Biochemist: The target is a DUF2969 domain-containing protein from Enterococcaceae.

Target sequence: MKKNKDIEVRIEETKKTISGSTYDVTELYIGKKKIGEVLAYGPKEFQSFMDNEELGASKSLDLAIESIIRQWNLHE

Starting nanobody: EVQLVESGGGLVQPGRSLTLSCAASGFPVSTAYMGWYRQAPGKQRELVAAIGLDEKTYADSVKGRFTISRDNAKNSIYLQMNSLRPEDTALYYCAAFVFDRMILYWGQGTQVTVSS

Structural biologist: All structures and binding effects here are computed estimates that only experiments could confirm.

Biochemist: In the first trial, does the nanobody with Y33→F and G52→R bind more tightly than our reference, the starting design?

Structural biologist: No, far less tightly by prediction. Binder Y33 in CDR1 rests against target E66, I69 and R70, while G52 in CDR2 grazes E66. The variant cannot be placed reliably, so its contacts are unknown.

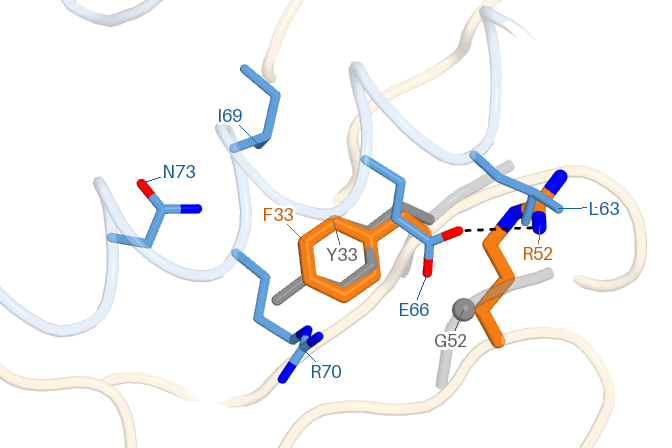
Y33→F and G52→R near target E66, I69 and R70, with old side chains gray, new ones orange and target residues blue. These views use one predicted model apiece and draw its polar contacts as dashes; the text goes by what most predictions agree on, which may be fewer bonds.

Biochemist: Do Y33→N, F97→I, F99→Q and M102→V enhance affinity?

Structural biologist: No, predicted affinity is greatly diminished, with no dependable binding mode. In the reference, the three CDR3 residues together cover target V9, I65 and I69. Smaller side chains may leave that hydrophobic patch poorly covered.

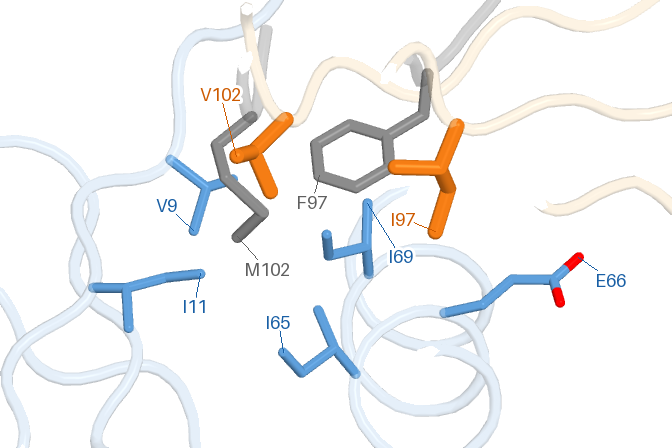
M102→V and F97→I near target V9, I65 and I69.

Biochemist: Are Y33→Q and L53→K deleterious?

Structural biologist: Yes, severely so in the prediction. Binder L53 in CDR2 lies against target D62 and L63. Lysine might suit the aspartate but not the leucine, though there is no trustworthy complex to check.

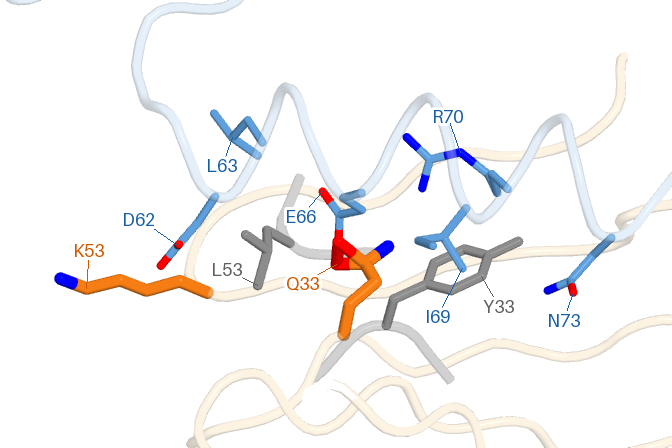
Y33→Q and L53→K near target D62, L63, E66 and R70.

Biochemist: Does the variant with Y33→K, M102→I, L104→I and Y105→K bind less well?

Structural biologist: Yes, it is expected to bind much less well. Binder M102 and L104 form backbone hydrogen bonds with target V9 and I7, and binder Y105 touches target D6. Isoleucine could keep those bonds, but the variant's placement is uncertain and the cause unresolved.

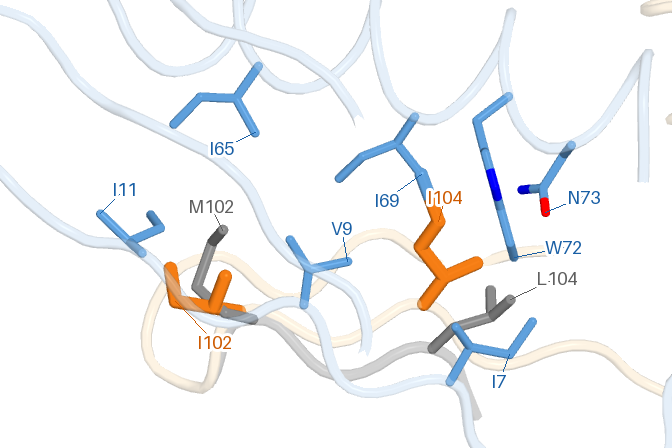
M102→I and L104→I near target I7, V9 and I65.

Biochemist: Do Y33→R, G52→P, F99→R and L104→R tighten binding?

Structural biologist: No, modelled binding is far weaker, and no convincing complex emerges. Despite nearby target acids, arginines may be poor substitutes for side chains that cover target I7, I65 and I69.

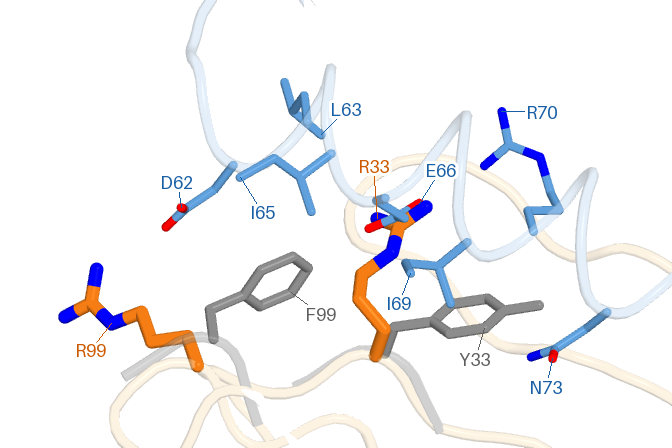
Y33→R and F99→R, overlaid on the earlier design's pose, near target D62, I65, E66 and R70.

Biochemist: Does Y33→D alone enhance affinity?

Structural biologist: Yes, predicted affinity is enhanced, and this becomes the reference. Aspartate gives up the ring's contact with target I69 but forms a salt bridge with target R70, which apparently outweighs sitting near the negative target E66. Binder R45 also trades target N4 for backbone partners at N73 and E76. The earlier substitutions at 33 came with other mutations, so their individual effects are unknown.

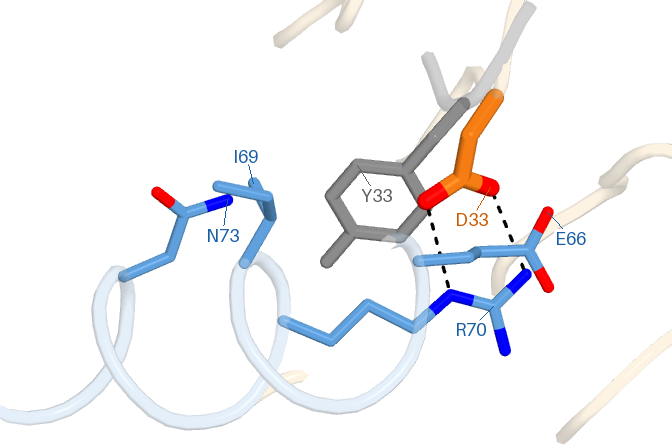
Y33→D near target E66, I69 and R70.

Biochemist: Are I103→T and L104→Q deleterious?

Structural biologist: No, they are predicted to be advantageous, and both are kept. Binder Q104 retains the backbone bond to target I7 and exchanges leucine's packing against I7 and W72 for a hydrogen bond to target N73. Binder T103 touches target E8 as well as D6. Polar side chains plausibly suit these polar partners, though neither mutation is isolated.

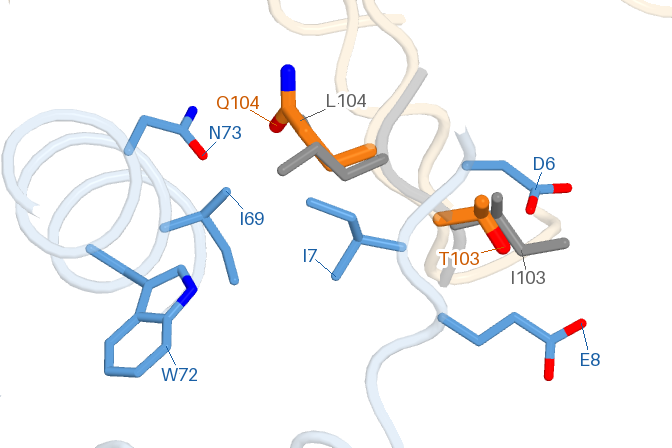
L104→Q and I103→T near target D6, I7, E8 and N73.

Biochemist: With D33→Y, D54→E, D100→S and Q104→L, does it bind less well?

Structural biologist: Yes, less well by computation, so the reference stays. The two reversions remove the salt bridge to target R70 and the glutamine's bond to target N73, which probably explains the loss. Binder residue 54 still touches target L63, and binder residue 100 has no lasting contact either way.

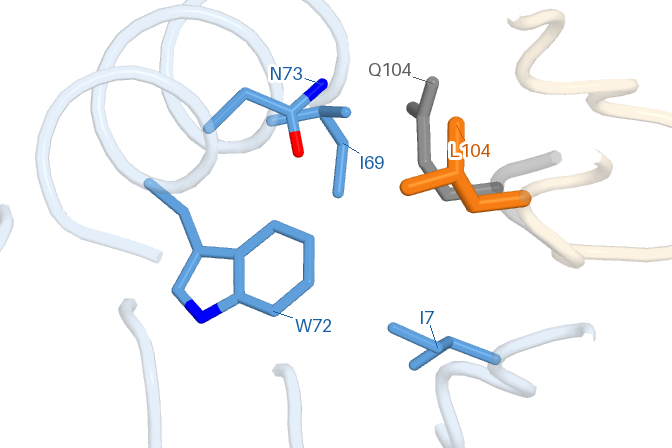
Q104→L near target I7, W72 and N73.

Biochemist: Do A50→V, G52→Q, F99→R and Y105→W give tighter binding?

Structural biologist: No, predicted binding is much weaker, without a reliable complex. Binder A50 and G52 just reach target R70, so larger residues might crowd it. Arginine also replaces the ring lying against target I65. Either could contribute.

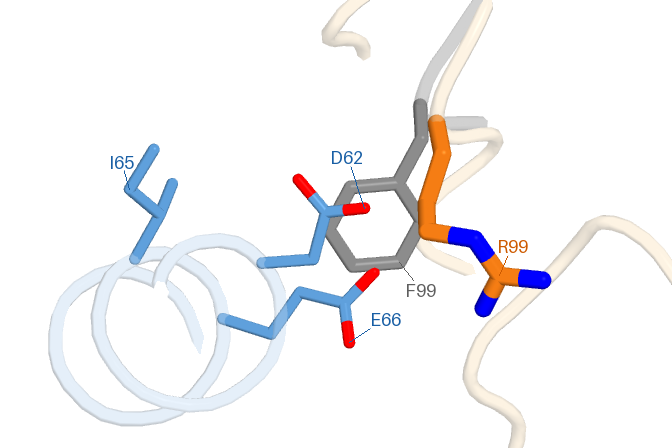
F99→R near target D62, I65 and E66.

Biochemist: Does R101→T enhance affinity?

Structural biologist: No, computed affinity is comparable, and the reference is unchanged. This CDR3 arginine has no persistent partner and threonine only brushes target E8, so the position seems to contribute little.

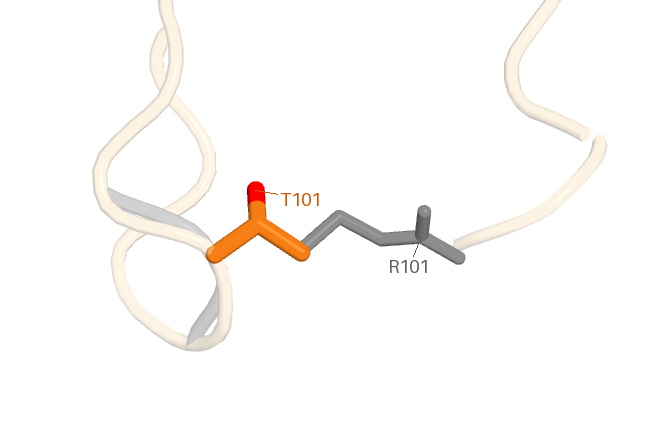
R101→T, with no target residue close enough to draw.

Biochemist: Are T57→Q and Y105→K deleterious?

Structural biologist: Yes, they are predicted to be deleterious. Binder Q57 still hydrogen-bonds to target R70, and binder K105 adds a salt bridge to target D6, although binder T103 loses its contact there. The contacts don't readily explain the decline, and a new salt bridge evidently guarantees no gain.

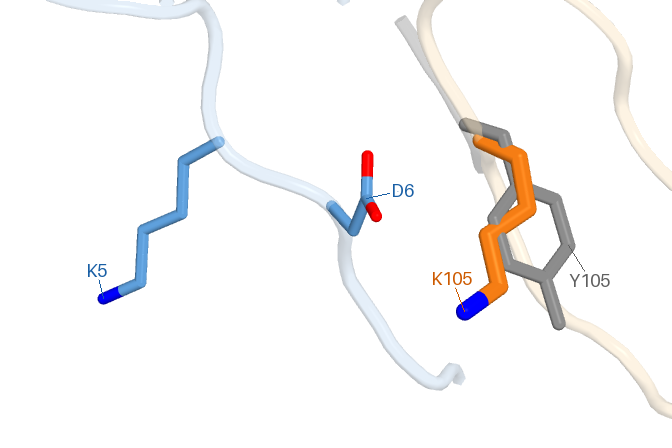
Y105→K near target K5 and D6.

Biochemist: Does the variant with I51→L, E55→G, D100→S and R101→T bind less well?

Structural biologist: No, it is modelled to bind better, and all four enter the reference. None of the old residues holds a steady contact. Now binder L51 and T101 skim target R70 and E8 respectively, and binder L53 regains target L63. Removing two acids might ease repulsion from the target's acidic residues, or the loops may settle differently, but these small contact changes leave the reason open.

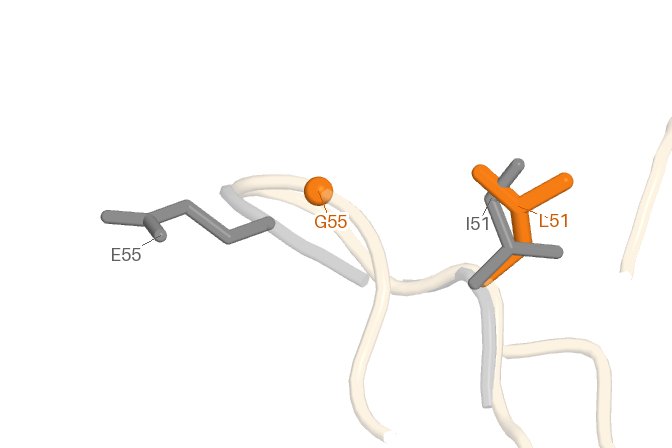
I51→L and E55→G, with no target residue close enough to draw.

Biochemist: Do T103→I and Q104→L make binding tighter?

Structural biologist: No, it is predicted to be far weaker. Binder T103 touches target D6, I7 and E8, whereas isoleucine reaches only E8. Leucine keeps the backbone bond to target I7 but loses the hydrogen bond and packing with target N73. That supports the value of the polar pair.

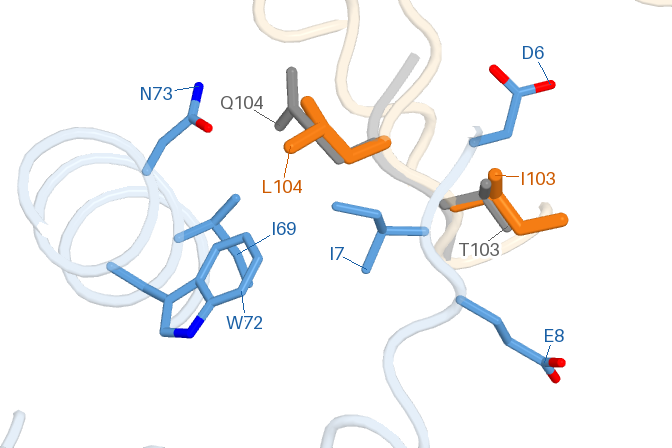
Q104→L and T103→I near target D6, I7, E8 and N73.

Biochemist: Does combining D33→Y and L51→I with T103→I and Q104→L enhance affinity?

Structural biologist: No, expected affinity is diminished. Tyrosine regains target I69 and leucine lies against target I7 and W72, but this seemingly cannot replace the salt bridge to R70 and the hydrogen bond to N73. Why the drop is milder than in the previous trial is unclear.

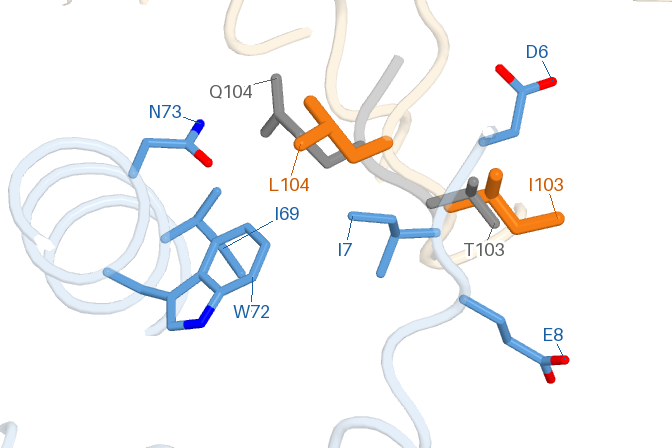
Q104→L and T103→I near target I7, E8, W72 and N73.

Biochemist: Are D54→E and Q104→F deleterious?

Structural biologist: Yes, the predicted loss is large. Binder E54 keeps the contact with target L63. Phenylalanine still touches target N73 but cannot hydrogen-bond to it, and binder R45 loses its bond to that residue's backbone. Packing alone may be insufficient there, although E54 could share the blame.

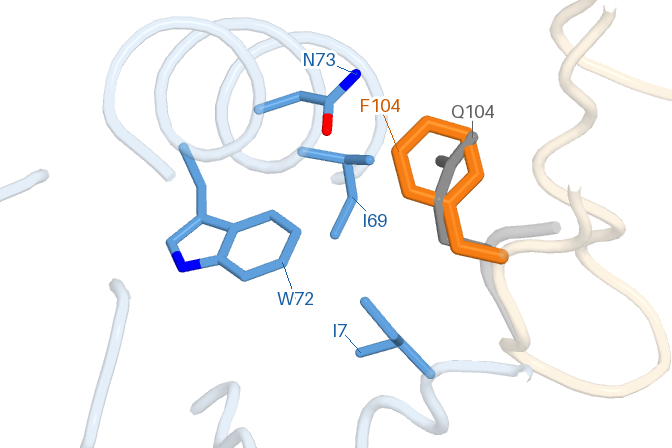
Q104→F near target I7, W72 and N73.

Biochemist: Does the T101→N variant bind less well?

Structural biologist: No, just as well by prediction, so T101 stays. Both side chains merely graze target E8, again suggesting a tolerant position.

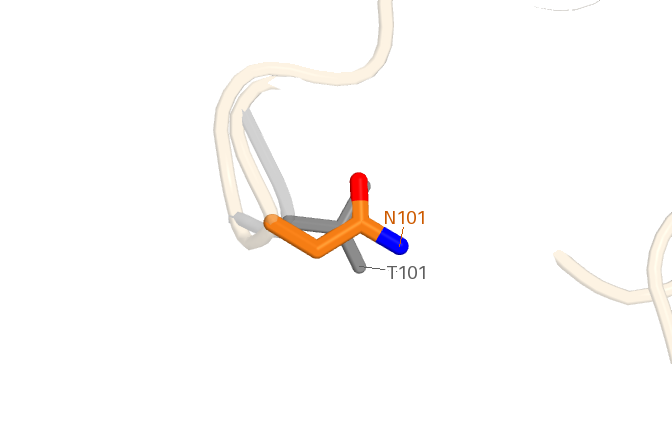
T101→N, with no target residue close enough to draw.

Biochemist: Do A50→W, D54→W, M102→W and T103→V tighten binding?

Structural biologist: No, computed binding is far weaker. Binder W50 and W54 press against target R70, W102 additionally reaches target I11, and V103 lacks threonine's contact with target I7. The nanobody shifts and its D33 loses the salt bridge, suggesting that the added bulk disrupts the fit.

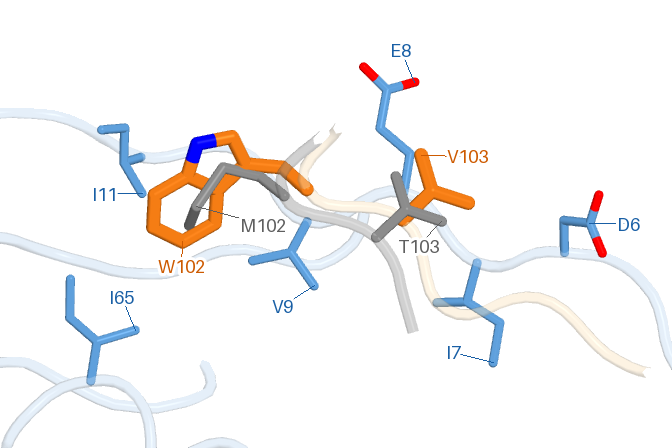
M102→W and T103→V near target I7, V9, I11 and I65.

Biochemist: Which design is best overall?

Structural biologist: The one carrying Y33→D, I51→L, E55→G, D100→S, R101→T, I103→T and L104→Q, which is predicted to bind far better than the start.

Final sequence: EVQLVESGGGLVQPGRSLTLSCAASGFPVSTADMGWYRQAPGKQRELVAALGLDGKTYADSVKGRFTISRDNAKNSIYLQMNSLRPEDTALYYCAAFVFSTMTQYWGQGTQVTVSS

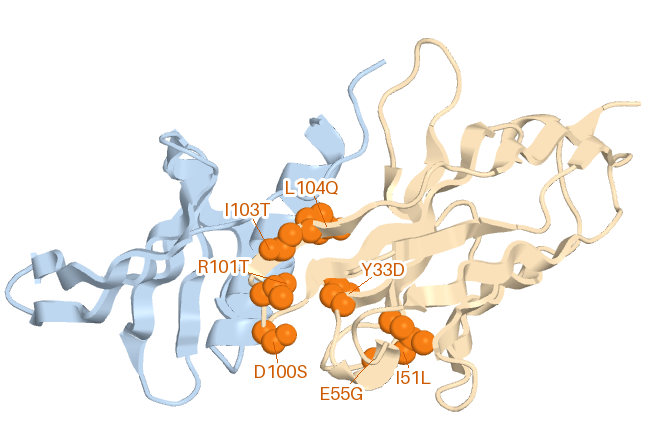
The whole final complex, with the target pale blue, the binder pale orange and side chains that differ from the start as orange spheres.

Biochemist: What does this target want from a binder?

Structural biologist: The predictions favor polar partners around a hydrophobic center. Aspartate at binder position 33, pairing with target R70, is the only gain traced to a single mutation. Threonine at 103 and glutamine at 104 are favored as a pair, with the amide bonding to target N73.

The best design keeps binder F97, F99 and M102 over target V9, I65 and I69, and backbone bonds from 102 and 104 to target V9 and I7. Binder L53 covers target L63, while Y37 and T57 hydrogen-bond to target N73 and R70. None of these retained side chains is tested alone. Position 101 is tolerant, and the group of mutations that removes the acids at 55 and 100 is favorable.

The predictions disfavor combinations that put hydrophobic residues at 103 and 104, enlarge 50 or 52, or replace the CDR3 phenylalanines with smaller or charged side chains.